Engineer: The target is a mannose-6-phosphate isomerase type II C-terminal domain-containing protein.

Target sequence: MNVDSNEKVDRPWGYYINLYGDNNSGYRVKKIVVNVKGKLSLQSHDHRVEHWIIVKGEGRVIVGENCFSVGKGIHIYIPKKALHRIENIGEEDLELIETQIGDYLGEDDIIRYEDIYNRI

Starting minibinder sequence: GLAEENKEQAKFYVEARKNPELMEKMADRMQKFFEEIGGKLFAAGKLSPEQMEAFKKLAKDMREDIKKDAKEEAEKAKQ

Modelled complex:
């Protein structure tokens, strides 16, 4: 995948790159890279849905009360208000494309329930 | 609905990861799905024509990356 000019944003679990959109455009697309054994916080958000497309690696996903394994080619739908999390369970970086869609996409809409990196 | 598709895809992937032809089908479905997301955003006036083309290019690039990775994994398994 070709990402031309966008700055990498480092996180304890890996990094993401903002590709398209912004907080008020009604959509935002990110590339997310999760280190081996990395795990995002369990979270929800009220004003957006998300679509995750796994491009590389193996992950374990929570969406609502469901937990399942994912790999390349899988697309995942996350409804508004649904608890969700992804964890890298493979032996290489887990790469996915996240598309956020909604009226407001600011990070203050994120509610974190479980943050092993102390960002709550 | 879309939420039910989450589980069905996970089940399909268990078989598909062993078979490059099934992975190609999976990548094709992913490309179509992502292009549909872009199409809905475009119809809602949220994408310019240039941004719609960028969405399509990303969908195609992801499809090709997935196919390439699946072929490389199959070749490694033969070694």
């Amino acid at each position: 995948m070709n990402v031309d000019s966008n700055e990498k944003v480092d996180r304890p679990w890996g990094y993401y790159i903002n590709l398209y959109g912004d907080n008020n455009s009604g959509y935002r697309v990110k590339k997310i890279v999760v280190n081996v054994k990395g795990k995002l916080s369990l979270q929800s958000h009220d004003h957006r849905v998300e679509h995750w497309i796994i491009v590389k690696g193996e992950g374990r996903v929570i969406v609502g009360e469901n937990c399942f394994s994912v790999g390349k080619g899988i697309h995942i739908y996350i409804p508004k208000k649904a608890l969700h999390r992804i964890e890298n369970i493979g032996e290489e970086d887990l790469e996915l494309i996240e598309t956020q869609i909604g009226d407001y996409l600011g990070e203050d809409d994120i509610i974190r329930y479980e943050d092993i990196y102390n960002r709550i | 609905g879309l939420a039910e598709e989450n589980k069905e895809q996970a089940k399909f992937y268990v078989e598909a990861r062993k078979n490059p032809e099934l992975m190609e089908k999976m990548a094709d479905r992913m490309q179509k799905f992502f292009e549909e997301i872009g199409g809905k955003l475009f119809a809602a006036g949220k994408l310019s024509p240039e941004q719609m083309e960028a969405f399509k290019k990303l969908a195609k690039d992801m499809r090709e990356d997935i196919k390439k990775d699946a072929k490389e994994e199959a070749e490694k398994a033969k070694q």

Every structure and binding outcome we discuss is computed, not measured.

How would you classify a candidate with Ala3Leu and Asn6Trp: affinity-enhancing, affinity-reducing or neutral?

Analyst: Strongly affinity-reducing, by prediction. In the binder's first helix, Ala3 only grazes target Tyr77, while Asn6 rests against target Phe68 and Ile76 and hydrogen-bonds to the Tyr77 backbone. The candidate has no reliable bound structure. Tryptophan may be too bulky to replace that small polar contact, though either substitution could be responsible.

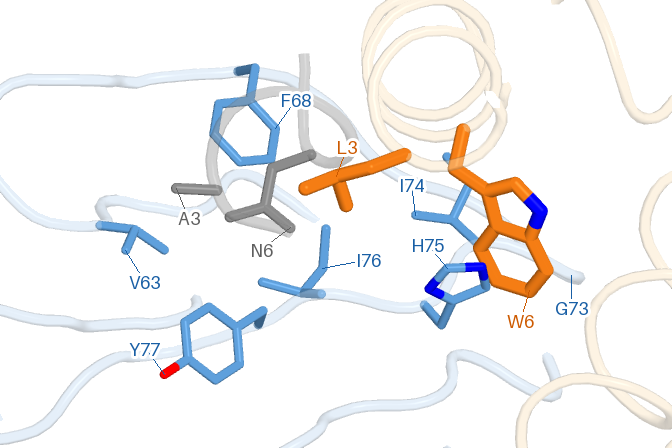
Asn6Trp and Ala3Leu overlaid on the parent's pose near target Phe68, Ile76 and Tyr77, with old side chains gray, new ones orange and target residues blue. Here and below, any dashes link polar atoms that lie close in one sampled model; only those that persist from model to model count as bonds in the text.

Engineer: In what direction, if any, would Phe34Ile with Ile37Val move binding?

Analyst: Sharply downward, the predictions say. On the binder's second helix, Phe34 covers target Ile53 and Ile97, and Ile37 meets target His51. Both replacements are smaller, and the complex can no longer be modelled with confidence. Together they may leave this largely hydrophobic strand surface underfilled.

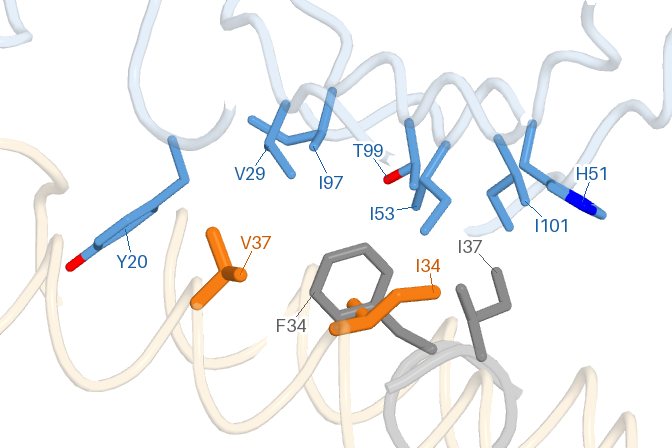
Phe34Ile and Ile37Val with target His51, Ile53 and Ile97.

Engineer: Is the binder improved by Lys7Leu?

Analyst: It appears not; predicted binding worsens. Lys7, in the first helix, touches target Asn66 and hydrogen-bonds to it. Leucine keeps the touch and also reaches target Phe68, but its side chain cannot form hydrogen bonds. The added nonpolar contact seemingly fails to repay the lost polar one.

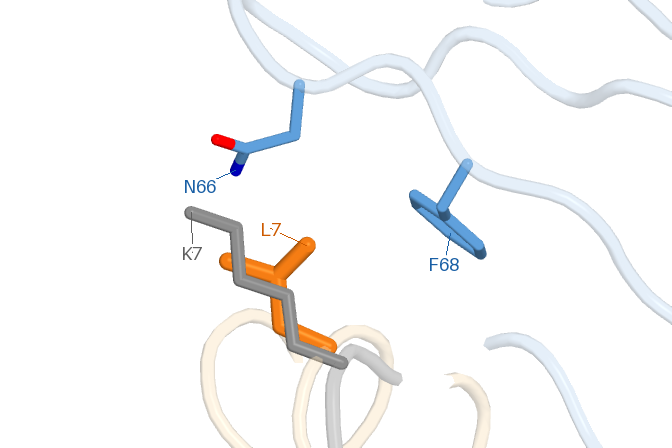
Lys7Leu with target Asn66 and Phe68.

Engineer: Would Met30Ala hurt the binder's grip?

Analyst: No, it is expected to improve it, and this candidate becomes the parent sequence. Met30, in the second helix, lies against target Ile53, whereas alanine only brushes Ile53 and Gly73. Binder Phe33 now reaches Ile53, binder Ala70 meets target Lys72, and binder Glu73 is no longer close to the similarly charged target Glu92. Removing a long side chain may let the helices settle more comfortably.

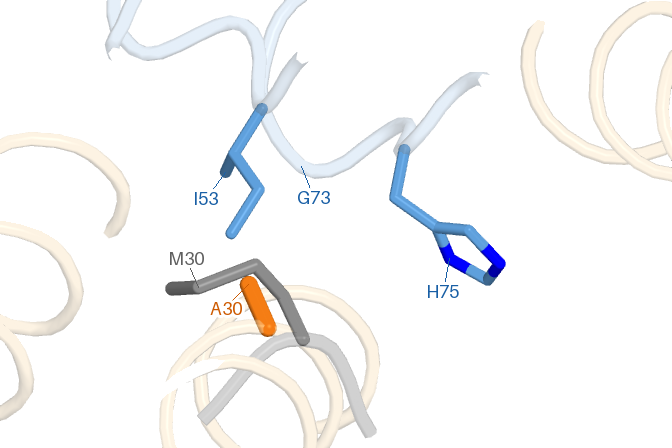
Met30Ala with target Ile53, Gly73 and His75.

Engineer: How do you classify Gln9Ile together with Arg17Glu?

Analyst: As heavily affinity-reducing in the model. Both lie in the first helix. Gln9 contacts target Ile74 and His75, hydrogen-bonding to the histidine's backbone and side chain; isoleucine retains only the Ile74 contact. Arg17 forms a salt bridge with target Glu58, which glutamate turns into a meeting of like charges. Binder Tyr13 also loses its hydrogen bond to Glu58 and its contact with target Lys72. Either substitution could plausibly do harm.

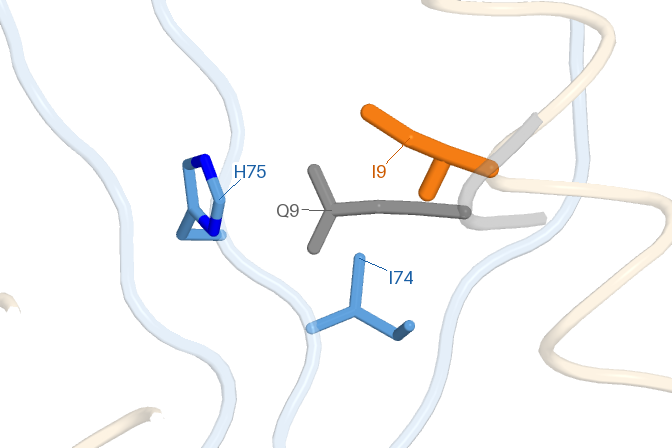
Gln9Ile with target Ile74 and His75.

Engineer: Which way would Phe33Met move binding?

Analyst: Neither way; predicted binding stays put, so the parent sequence stands. From the second helix, Phe33 spans target His51, Ile53 and His75, while methionine reaches only His75. Hydrogen bonds from binder Gln9 to the His75 side chain and from binder Tyr13 to target Glu58 also disappear. The ring seems dispensable despite its broad contact.

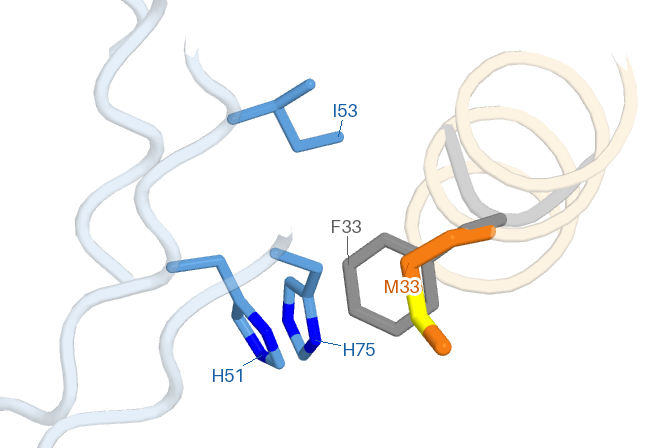
Phe33Met with target His51, Ile53 and His75.

Engineer: Does Tyr13Arg make this a better binder?

Analyst: It appears not; computed binding is much worse. Tyr13, in the first helix, hydrogen-bonds to target Glu58 and nestles against target Val70, Gly71, Lys72 and Ile74. With arginine, no dependable docking arrangement emerges. A positive charge might seem suited to Glu58, but a flexible, charged chain probably cannot replace the flat ring against that patch.

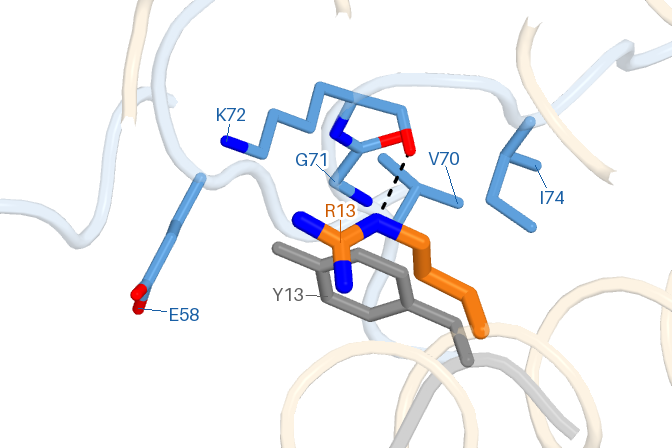
Tyr13Arg with target Glu58, Val70, Gly71, Lys72 and Ile74.

Engineer: Would Ala10Gln weaken the grip?

Analyst: No, binding is predicted to hold steady, and the parent sequence is unchanged. This first-helix position trades contact with target Phe68 for target Ser69. Binder Leu2 gains target Pro79, while binder Asn6 loses its bond to the target Tyr77 backbone and binder Lys7 no longer rests on target Asn66. The helix seems able to accommodate the longer side chain.

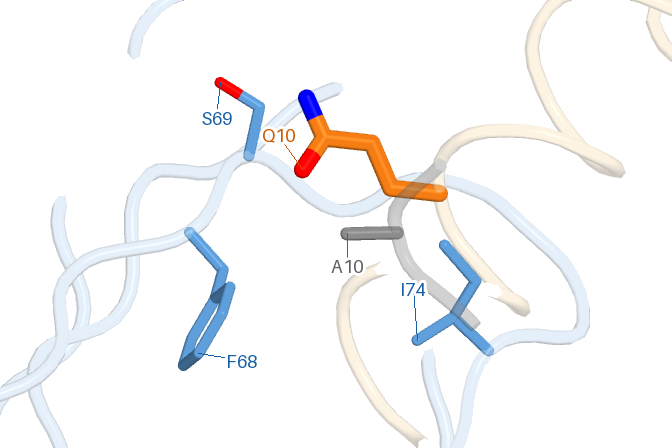
Ala10Gln with target Phe68, Ser69 and Ile74.

Engineer: Is Glu73Asp affinity-enhancing, affinity-reducing or neutral?

Analyst: Neutral, as modelled, so it is not adopted. In the binder's third helix, either acid forms a salt bridge with target Lys72, suggesting that charge matters more here than reach. Binder Gln9 loses its bond to the target His75 side chain without evident cost.

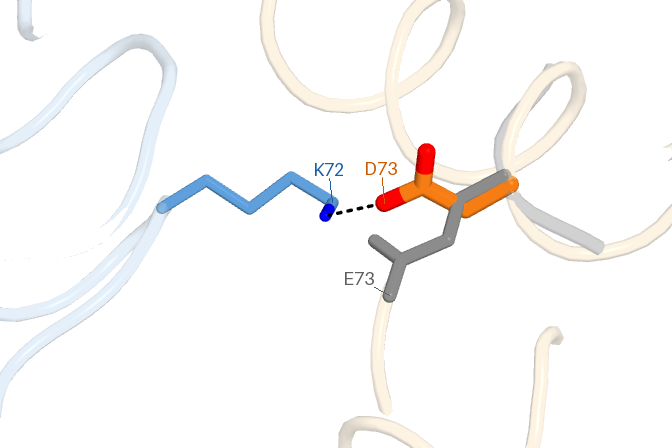
Glu73Asp with target Lys72.

Engineer: Where would Gln51Val plus Met62Phe take binding?

Analyst: Far downward, by prediction. Both sit in the third helix, where Gln51 hardly meets target Tyr27 but Met62 fits against target Ile53, Val55 and Ile97. The candidate's placement on the target becomes uncertain. A rigid ring may fit those branched side chains less well than pliable methionine, although valine, a poor helix former, could also contribute.

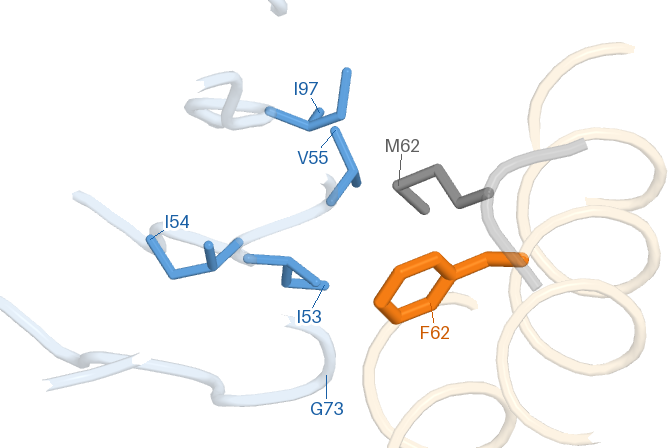
Met62Phe with target Ile53, Val55 and Ile97.

Engineer: Is the binder any better with Ile66Gln?

Analyst: It appears not; expected binding falls steeply. Ile66, one helical turn beyond binder Met62, sits against target Val55, Lys72 and Gly73. The glutamine candidate yields no trustworthy complex. This spot likely needs a hydrophobic side chain, since burying an amide is costly without hydrogen-bond partners.

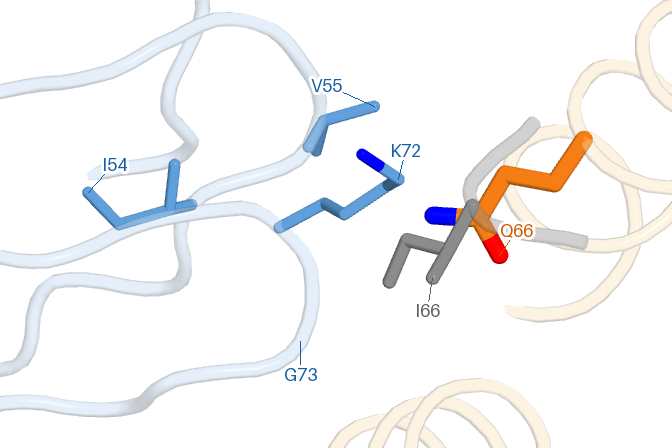
Ile66Gln overlaid on the parent's pose near target Val55, Lys72 and Gly73.

Engineer: Would Lys46Glu hurt the grip?

Analyst: Yes, the model has it weakening binding greatly. Lys46, in the loop between the second and third helices, skims target Ser25, Gly26 and Tyr27. Glutamate actually makes fuller contact with Tyr27, although binder Gln9 loses its bond to the target His75 side chain and binder Phe33 leaves target Ile53. The charge reversal may matter, but these contacts do not explain so large a drop.

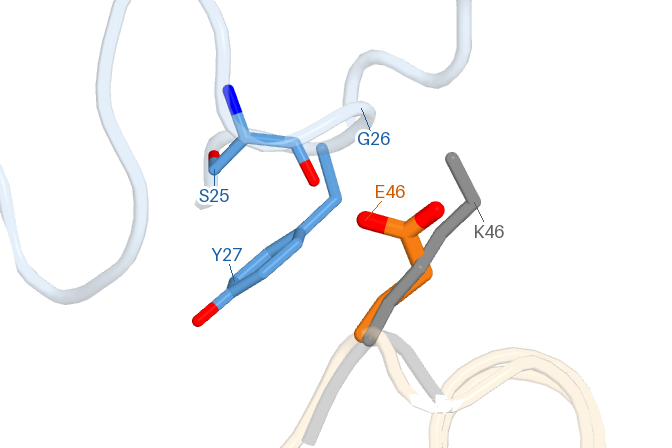
Lys46Glu with target Ser25, Gly26 and Tyr27.

Engineer: How would you classify Met62Gln with Ala70Asn?

Analyst: Strongly affinity-reducing, according to the predictions. These third-helix substitutions put amides where Met62 meets target Ile53, Val55 and Ile97, and where Ala70 meets target Lys72. No convincing bound arrangement remains. Glutamine has roughly methionine's length but probably suits that oily patch poorly; the asparagine's share cannot be separated out.

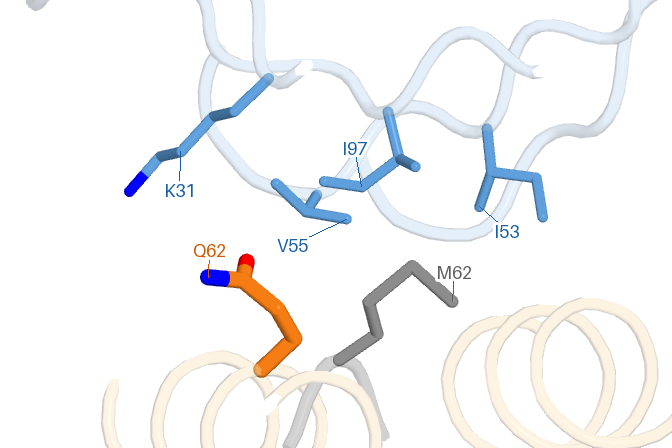
Met62Gln with target Ile53, Val55 and Ile97.

Engineer: In what direction, if any, would Phe33Ala move binding?

Analyst: Upward, by prediction, making this the parent sequence, with Ala30 retained. Alanine keeps the contact with target His75 and gives up His51 and Ile53. Binder Asn6 and Gln9 lose hydrogen bonds to the target's Tyr77 backbone and His75 side chain, respectively, and binder Lys7 loses its packing against target Asn66. Those losses do not explain a gain. Since methionine is neutral here, a truly small side chain may ease the fit, or alanine may stabilize the helix.

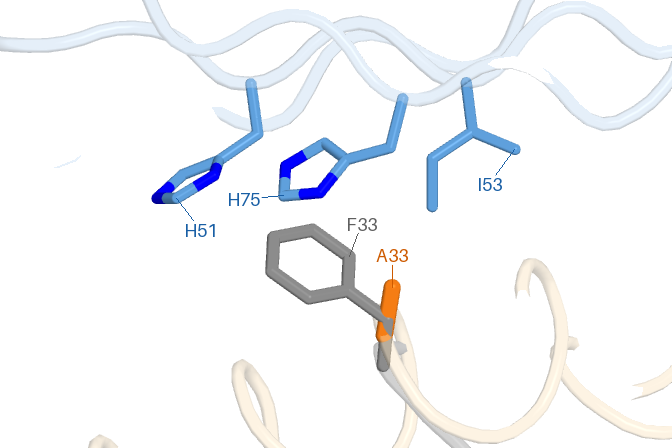
Phe33Ala with target His51, Ile53 and His75.

Engineer: Is the binder improved by Ala54Glu and Met62Tyr?

Analyst: It appears not; modelled binding worsens greatly. In the third helix, Glu54 hydrogen-bonds to target Tyr20, which alanine simply touches. Tyr62 keeps target Val55 and Ile97 but loses Ile53. Contacts shift along the first helix, and binder Phe55 loses target Tyr27. Every candidate so far that replaces Met62 fares badly, which casts suspicion on that position, but each carries a second substitution.

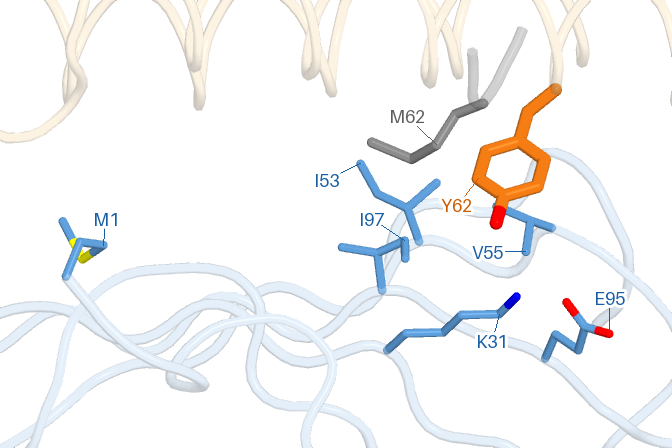
Met62Tyr with target Ile53, Val55 and Ile97.

Engineer: Would Leu2Tyr loosen the binder's hold?

Analyst: No, predicted binding holds steady, and the parent sequence stays. At the start of the first helix, Leu2 touches target Tyr77 and Pro79. Tyrosine keeps only Tyr77, while binder Gln9 gains packing against target His75. This end of the helix apparently accepts either an aliphatic or an aromatic side chain.

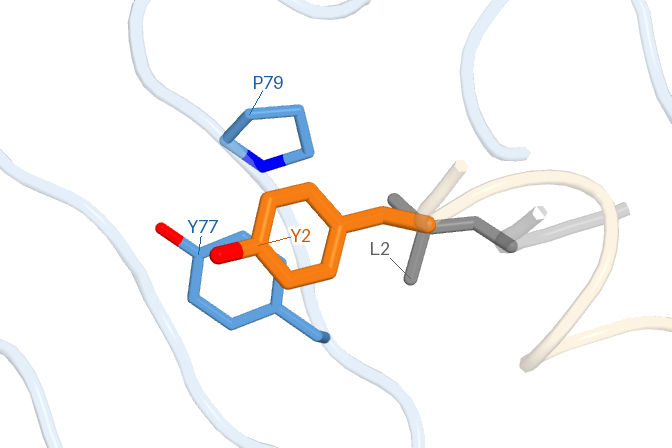
Leu2Tyr with target Tyr77 and Pro79.

Engineer: How do you classify Val14Gln combined with Arg17Lys?

Analyst: Affinity-enhancing in the predictions, so both first-helix substitutions enter the parent sequence. Neither Val14 nor Gln14 has a lasting contact with the target, and Lys17 preserves arginine's salt bridge to target Glu58. The contacts therefore leave the gain unexplained. Glutamine favors helices more than valine does and may steady the binder, but neither substitution can be credited alone.

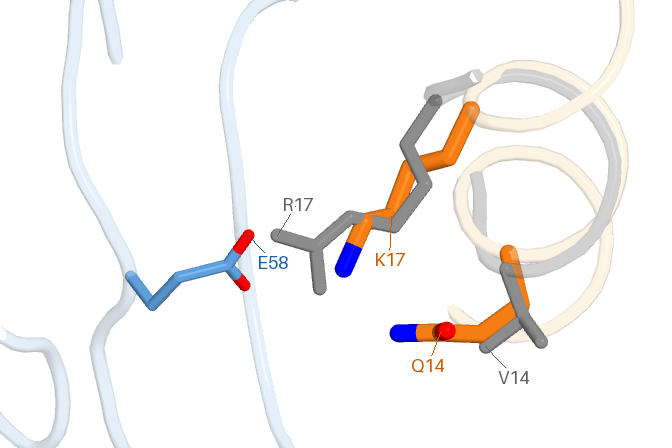
Arg17Lys and Val14Gln with target Glu58.

Engineer: Which way would Gln9Asn with Ala54Lys move binding?

Analyst: Neither way; computed binding stays about level, and neither is kept. Asn9 preserves the contact with target Ile74 and the hydrogen bond to the target His75 backbone. Lys54, like alanine, leans on target Tyr20. Binder Asn6 regains its bond to the target Tyr77 backbone, while binder Tyr13 loses some packing. A shorter amide seems adequate at position 9, and position 54 evidently has room for a long side chain.

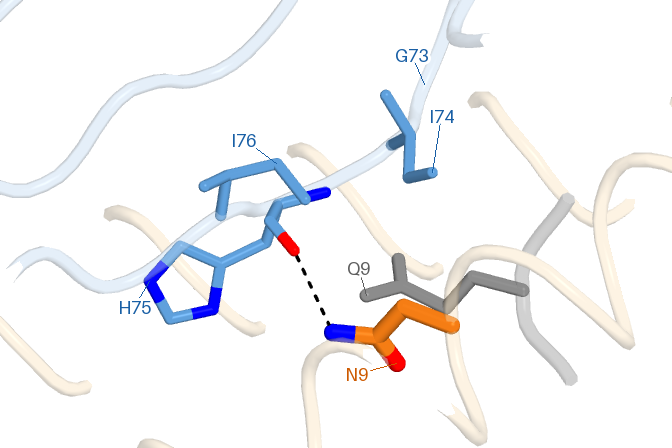
Gln9Asn with target Ile74 and His75.

Engineer: Which design comes out best overall?

Analyst: The one carrying Val14Gln, Arg17Lys, Met30Ala and Phe33Ala. It has a confidently modelled interface and is predicted to bind far better than the starting design.

Its sequence is: GLAEENKEQAKFYQEAKKNPELMEKMADRAQKAFEEIGGKLFAAGKLSPEQMEAFKKLAKDMREDIKKDAKEEAEKAKQ

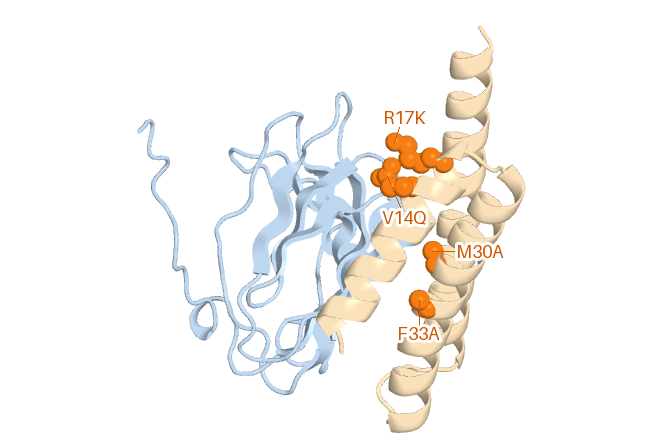
The whole final complex, with the target pale blue, the binder pale orange and side chains that differ from the start as orange spheres.

Engineer: What does this target want from a binder?

Analyst: The predictions favor hydrophobic cover for its strands: binder Phe34 on target Val29 and Ile53, Ile37 on His51 and Thr99, Met62 on Ile53 and Ile97, and Ile66 on Val55. Binder Leu41, Leu47 and Phe55 gather around target Tyr27, though no candidate varies them. More bulk is not always better, since alanine is favored at binder positions 30 and 33, facing target Gly73 and His75.

Around that core, they favor binder Tyr13 against target Glu58 and Ile74, an amide at position 9 for the target His75 backbone, and a positive charge at 17 for Glu58, with Lys17 and Gln14 supported as a pair. Either acid at binder position 73 suits target Lys72, and positions 2 and 10 show some tolerance.

They argue against arginine at binder position 13, glutamine at 66, leucine at 7 and glutamate at 46. On the weaker evidence of paired substitutions, they also discourage tryptophan at 6, isoleucine at 9, an acid at 17, shrinking 34 and 37 together, and replacing Met62 with a ring or an amide.